The target is a cold-shock domain protein from a Mucoromycota fungus, and the sequence here may be only one domain of it.

Target sequence: MTTSTSTTGPIRKLGHVKFFNSTKGYGFIIPTEPLVETIIGQPSIEVFVHHSAILGGGFKSLAEGEMVEYDLIQGPKGMQAANVSGPEGKPVRGDPNAHRPYHHYRYQRYI

The site spans strands carrying L14 to H16, I30, P31, G65 to M67 and E69. Loops add T32 to P34, S44, E64, P87, E88, K90 and R93. The binder is a nanobody, numbered sequentially rather than by an antibody scheme.

Starting nanobody: DVQLQASGGGSVQAGGSLRLSCVASQNLDDGPIWGWYRQVPGSQRERVALINSVQTFYAGSVEGRFTISRDNAKNSIYLQMNNLKPEDSAVYYCRAMSGESYWGQGTQVTVSS

Predicted starting complex, target first:
Amino acid sequence: MTTSTSTTGPIRKLGHVKFFNSTKGYGFIIPTEPLVETIIGQPSIEVFVHHSAILGGGFKSLAEGEMVEYDLIQGPKGMQAANVSGPEGKPVRGDPNAHRPYHHYRYQRYI
Amino acid sequence: DVQLQASGGGSVQAGGSLRLSCVASQNLDDGPIWGWYRQVPGSQRERVALINSVQTFYAGSVEGRFTISRDNAKNSIYLQMNNLKPEDSAVYYCRAMSGESYWGQGTQVTVSS
């Protein structure tokens, strides 16, 4: 943890959000580049993203289709995204309808 | 076999405007991120602008001066370049990512001071 991220080497990856479940706090990114670190015979490679990887404060979410930049890292279950932002380091767009799941009785939408 | 063709480059005085066009040879459906990139000889291509169905983004050096747009019916994207500066001189390439990355051949933009 100390300095592993201080050596900013390669260009950050660009992709778009396939989906993000804001209640469960995770989703997947489709990279713009067809070849990632590990070349696989699959038609496309999806990159896992957990809400904790999203830069910024507040309730963290992503909107379907939004463009993101990220670091590609090796996680325990395969490749995943870290330090997720919008392009050029801008804040992510996020899902304006997302909200924190804190009720344990019954989920109800107020408005 | 998708081909992209960029056009609209040329020579212009500083402060002038140009409009680039990029046409794909086939419909790329709803998925791709489209972009304009530029390259000065001896340097790597740099990202200028991106667009998809959700949003647009611009490099800081061109924000407020350039506008990317898309016309899905014509399989095309455009780059309106206003208030051009000599440092905008480059070969401009369009790009489409739709499962694969497709590049146009480029169109030269030259801005004289």

At the outset, the binder's I33, L50, N52 and Q55 gather around target M67, while its framework R47 forms salt bridges with target E69 and E88. Each variant is compared with the parent, the best design up to that point. All structures and binding effects here are computed, and none has been checked by experiment.

## Binder P32->A

P32->A in CDR1 is a predicted gain and enters the parent. Neither side chain makes steady contact with the target, but the neighboring binder G31 gains a backbone hydrogen bond to target H16, while binder V54 loses its packing against target E66. Removing the proline ring may let the loop settle more comfortably.

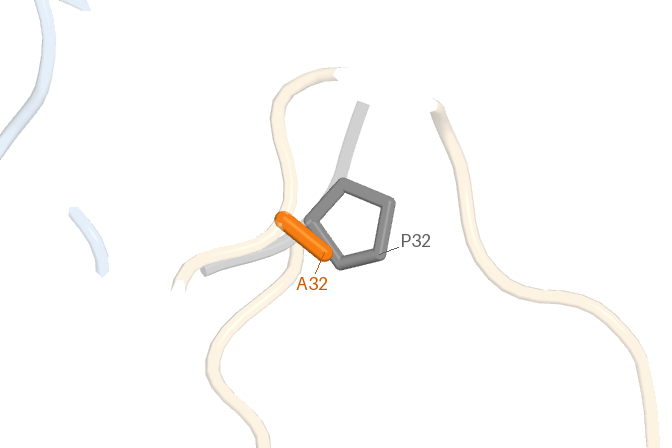
P32->A, with no target residue near enough to draw; close-ups show the old side chain in gray, the new in orange and target residues in blue. Each close-up shows one of several predicted models, with close polar atoms joined by dashes; only those that persist from model to model count as bonds in the text.

## Binder E100->R

In CDR3, E100->R is predicted to be harmless, and the parent stays. Both side chains only graze target T32, which may be why reversing the charge matters so little.

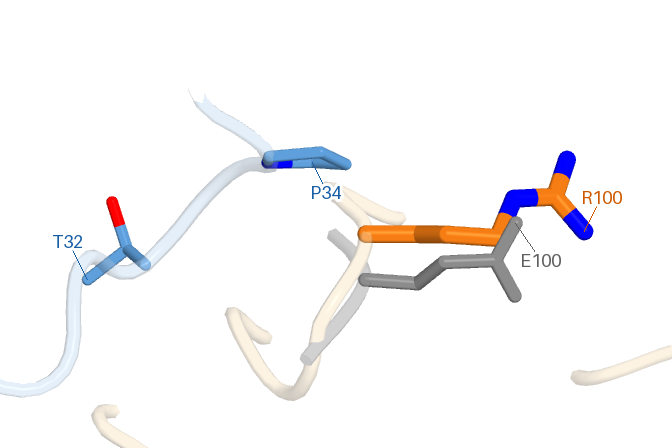
E100->R beside target T32 and P34.

## Binder R95->Q

R95->Q is predicted to impair binding and is dropped. This CDR3 arginine forms a salt bridge with target E33, whereas neutral glutamine finds no steady partner. Binder G31 also loses its bond to target H16. This comparison cannot separate the missing charge from other effects of glutamine on the loops.

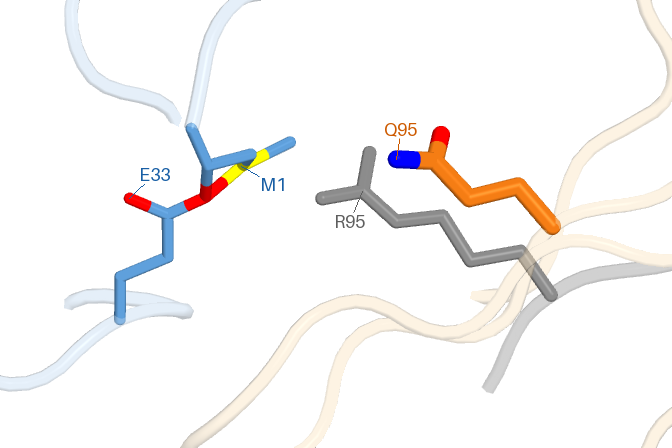
R95->Q with target M1 and E33.

## Binder L50->P

L50->P brings a large predicted loss. The CDR2 leucine nestles against target L14, M67 and P87, and with proline no reliable complex can be modeled. Proline shortens the hydrophobic side chain and removes a backbone hydrogen-bond donor, so both packing and local fold may suffer.

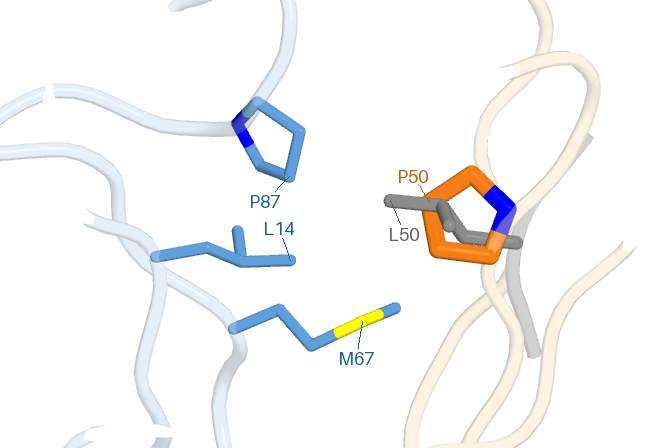
L50->P among target L14, M67 and P87.

## Binder G99->V

G99->V is predicted to destabilize the complex. The CDR3 glycine lightly brushes target T32, E33 and P34, while valine brushes only P34. Binder G31 loses its bond to target H16, and binder V54 its packing on target R93. A branched side chain may prevent a loop shape that glycine allows.

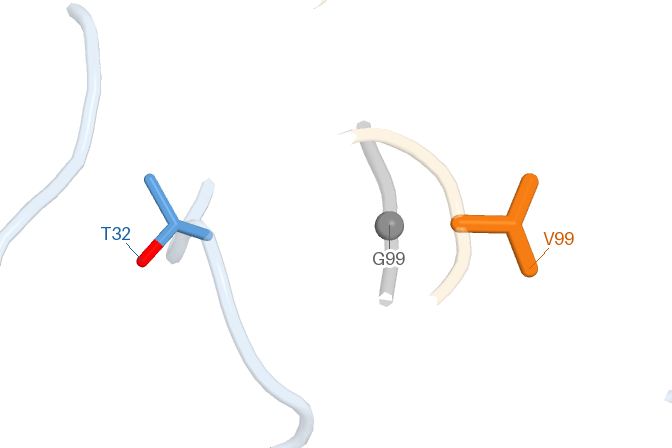
G99->V near target T32.

## Binder M97->Y

Also in CDR3, M97->Y is predicted to be harmful. Tyrosine rests against target L14 and T32 just as methionine does, but binder I33 loses contact with L14, and the bond from binder G31 to target H16 disappears. The rigid ring may displace CDR1 where flexible methionine fits alongside it.

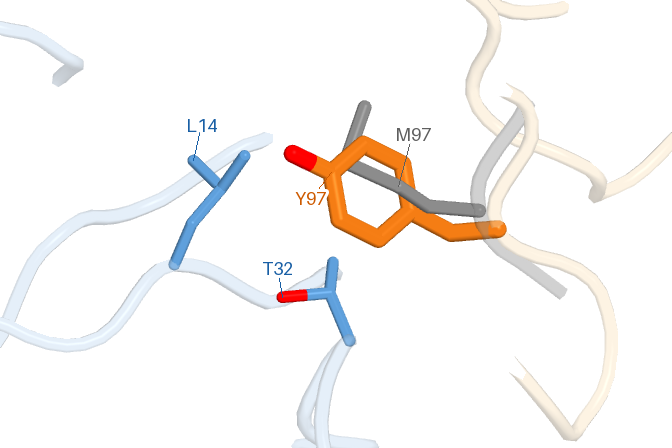
M97->Y against target L14 and T32.

## Binder I33->K

I33->K is predicted to be severely damaging. The CDR1 isoleucine presses against target L14, T32 and M67, and the lysine variant has no convincing bound arrangement. A charged group is probably a poor match for this largely nonpolar patch.

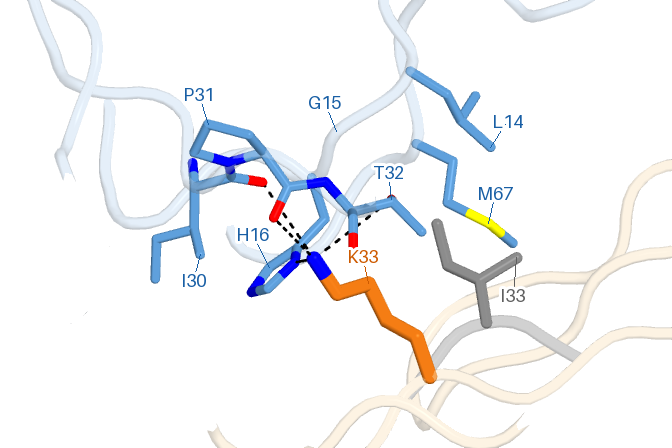
I33->K with target L14 to H16, I30 to T32 and M67.

## Binder I33->T

I33->T is predicted to destabilize the complex greatly, again leaving no trustworthy model. Threonine keeps isoleucine's branching but is smaller and more polar, and likely cannot fill the space against target L14 and M67.

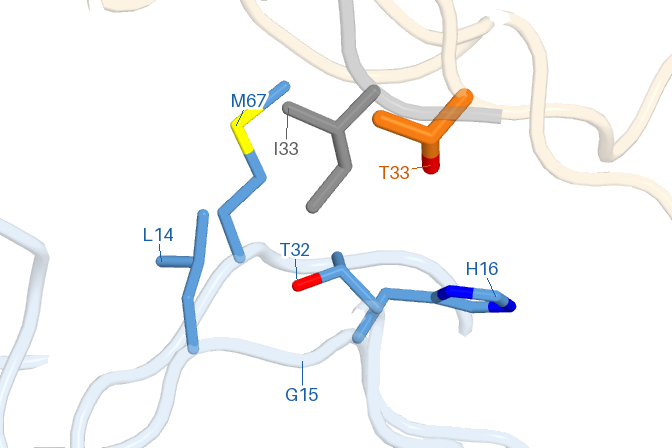
I33->T with target L14 to H16, T32 and M67.

## Binder E100->Y

E100->Y is predicted to be tolerated, without displacing the parent. Tyrosine skims target T32 as glutamate does. Acidic, basic and aromatic side chains all fare alike here, suggesting that this one contributes little.

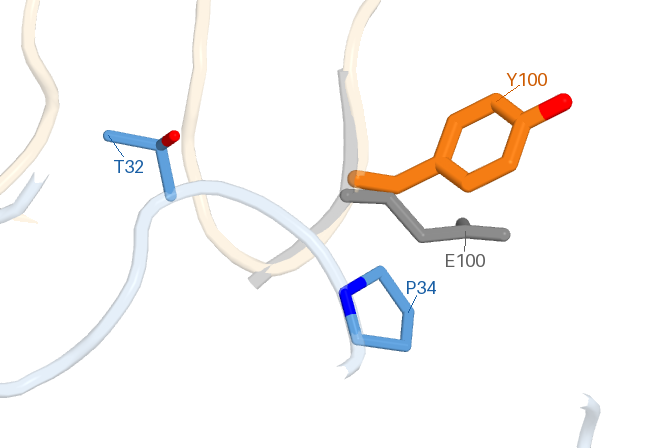
E100->Y beside target T32 and P34.

## Binder R95->G

R95->G leaves predicted binding about unchanged, so arginine stays. The salt bridge to target E33 goes, and binder M97 loses contact with target L14. However, binder G99 and S101 gain hydrogen bonds to the backbone of target P31 and T32, respectively. The bridge is therefore dispensable in the model, perhaps because glycine lets CDR3 compensate in a way glutamine does not.

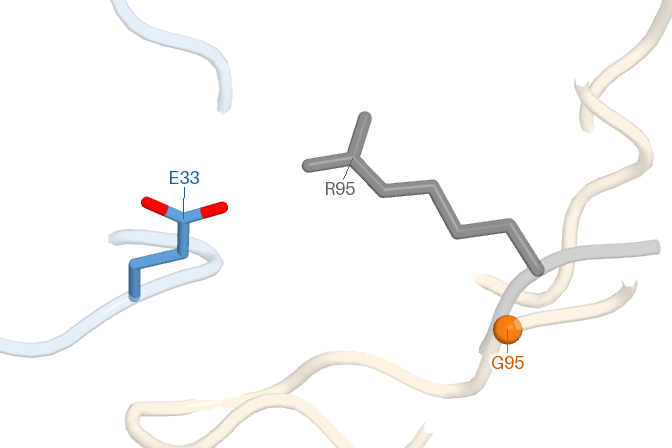
R95->G opposite target E33.

## Binder V54->Q

V54->Q in CDR2 is predicted to improve binding and is carried forward. Valine lies against target G65 and R93, with a backbone hydrogen bond to R93. Glutamine keeps the G65 contact and hydrogen-bonds to both R93 and the backbone of target E64. Binder Q55 meanwhile shifts its packing from target M67 to R93. A longer, polar side chain seems to suit this charged edge.

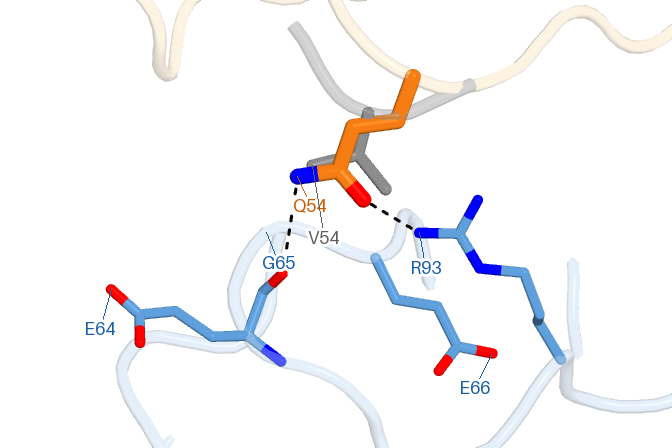
V54->Q with target E64, G65, E66 and R93.

## Binder F57->Y

F57->Y is a predicted loss. The CDR2 phenylalanine touches target M67, P87 and K90, but tyrosine keeps only P87 and K90. The added hydroxyl may nudge the ring away from M67, and a new backbone hydrogen bond from binder Y58 to target K90 apparently does not make up for it.

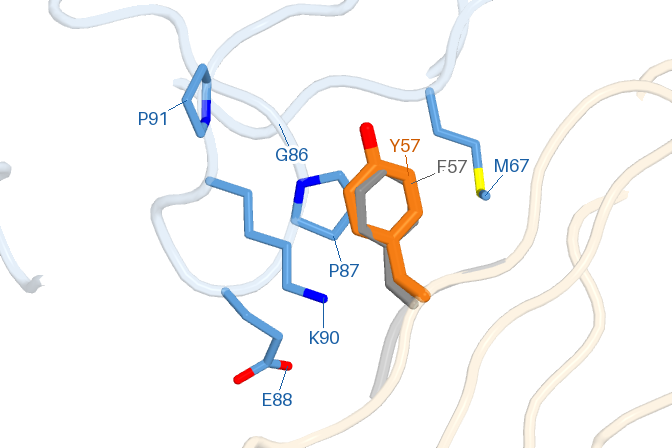
F57->Y with target M67, G86 to E88, K90 and P91.

## Binder I33->W

I33->W is predicted to impair binding severely, with no credible complex emerging. Tryptophan is hydrophobic but probably too bulky for isoleucine's place against target L14, T32 and M67.

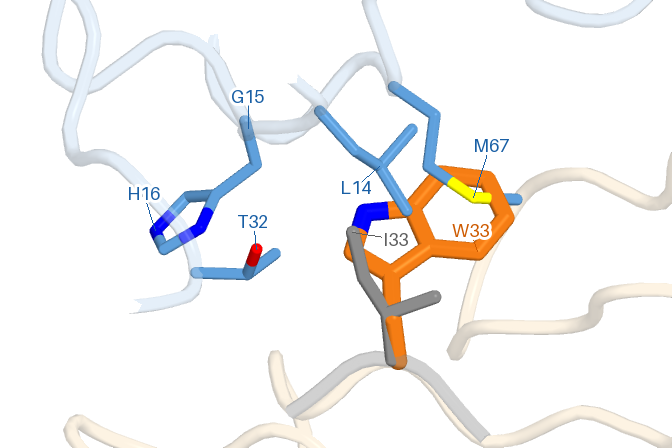
I33->W laid onto the parent's pose, with target L14 to H16, T32 and M67.

## Binder G31->F

G31->F in CDR1 is predicted to be advantageous and joins the parent. Phenylalanine has no steady target contact, and glycine's backbone bond to target H16 is gone. Instead, binder A32 and I33 now pack against H16, and binder G99 forms a backbone hydrogen bond with target P31. Binder I33 gives up target T32, and binder Q54 gives up target E64 and G65. The benefit appears indirect, perhaps from reseating the loops.

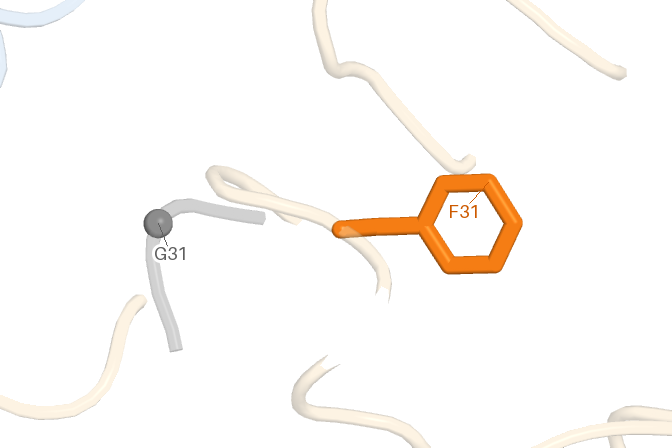
G31->F with the old binder laid onto the new pose and no target residue near enough to draw.

## Binder A59->M

A59->M is predicted to be harmless but is not adopted. Either CDR2 side chain makes only glancing contact with target E88, so the extra length seems to find nothing useful.

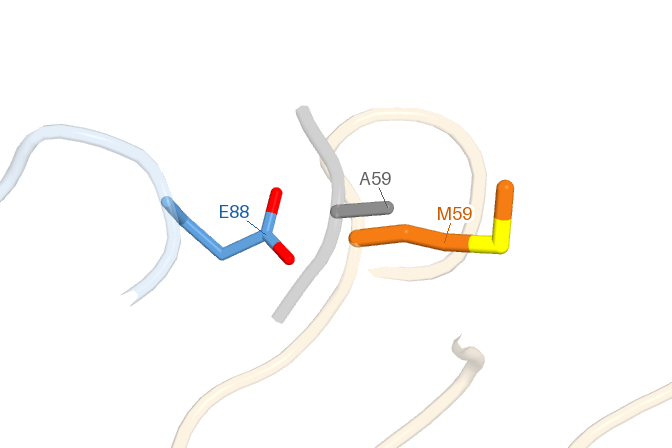
A59->M near target E88.

## Binder I33->L

For I33->L, the result is a large predicted loss. Leucine keeps the contacts with target L14, H16 and M67 and adds T32, while binder Q54 regains its bond to target E64. Yet binder G99 and S101 lose their backbone hydrogen bonds to target P31 and T32. Moving a single branch may be enough to unsettle CDR3. Together with the other replacements here, this suggests that exact shape matters beyond hydrophobicity.

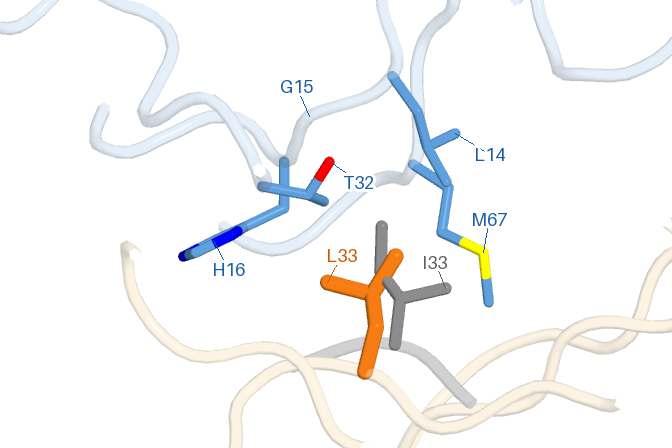
I33->L with target L14 to H16, T32 and M67.

## Binder Y58->A

Y58->A in CDR2 is predicted to be damaging. Tyrosine only brushes target E88, and alanine brushes E88 and K90. The larger changes lie elsewhere: binder R47 loses its salt bridge to E88, binder F57 leaves target M67, and binder Q55 moves its packing from target E66 to M67. Binder Q54 regains target E64 and G65. The ring may hold its neighbors in position.

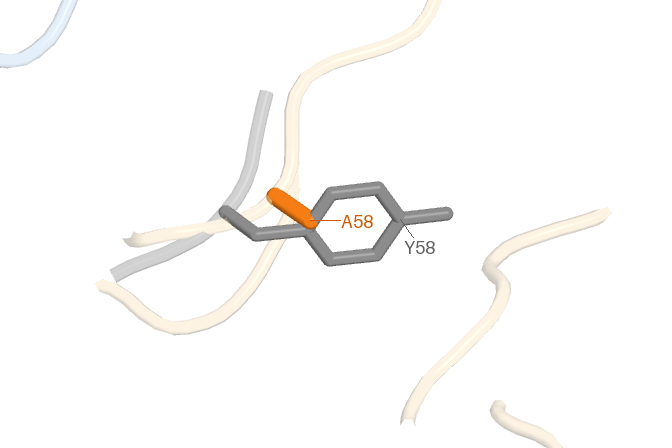
Y58->A, with no target residue near enough to draw.

## Binder Y58->F

Y58->F is predicted to be tolerated, and tyrosine stays. Phenylalanine makes the same faint contact with target E88. Set beside alanine, this suggests that the ring matters and the hydroxyl does not.

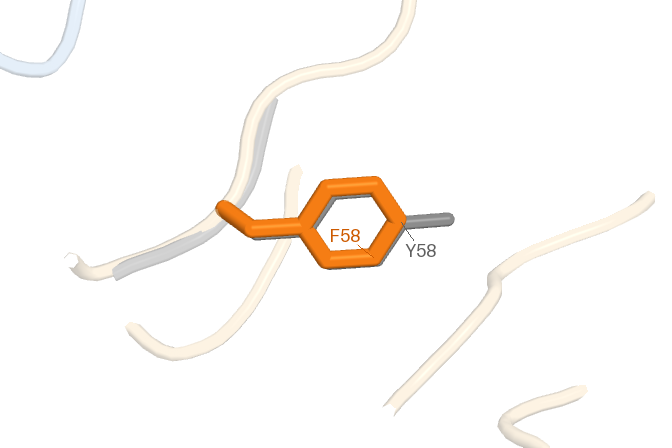
Y58->F, with no target residue near enough to draw.

## The resulting design

The best design combines G31->F, P32->A and V54->Q. It has a confidently modeled interface and a large predicted gain over the start.

Final nanobody: DVQLQASGGGSVQAGGSLRLSCVASQNLDDFAIWGWYRQVPGSQRERVALINSQQTFYAGSVEGRFTISRDNAKNSIYLQMNNLKPEDSAVYYCRAMSGESYWGQGTQVTVSS

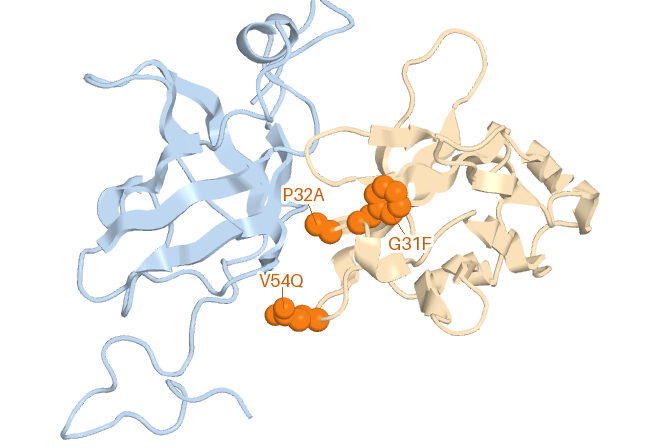
The final complex, with the target in pale blue, the binder in pale orange and side chains changed from the start as orange spheres.

## What this target wants

The predictions favor closely fitted nonpolar side chains over target L14 and M67. Binder I33 is especially demanding, since charged, smaller, larger and even isomeric replacements all bring large predicted losses. Around it, the models favor leucine over proline at binder position 50, phenylalanine over tyrosine at 57 and methionine over tyrosine at 97.

Polar contacts surround this center. Glutamine is favored over valine at binder position 54, where it reaches target R93. Binder N52 and Q55 bond to the backbone of target G65 and M67, and binder R47 and E63 pair with target E69/E88 and K90, though none of these binder residues is tested by an edit. The salt bridge from binder R95 to target E33 can be traded for backbone bonds with glycine, but glutamine there is disfavored.

The predictions also favor residues that seem to position the binder's loops: F31 and A32 in CDR1, an aromatic ring at 58, and glycine rather than valine at 99, where CDR3 meets the backbone of target P31 and T32. Binder positions 59 and 100 accept the replacements tried. The edits to avoid are chiefly those that disturb the fit over target L14 and M67 or the loops around it.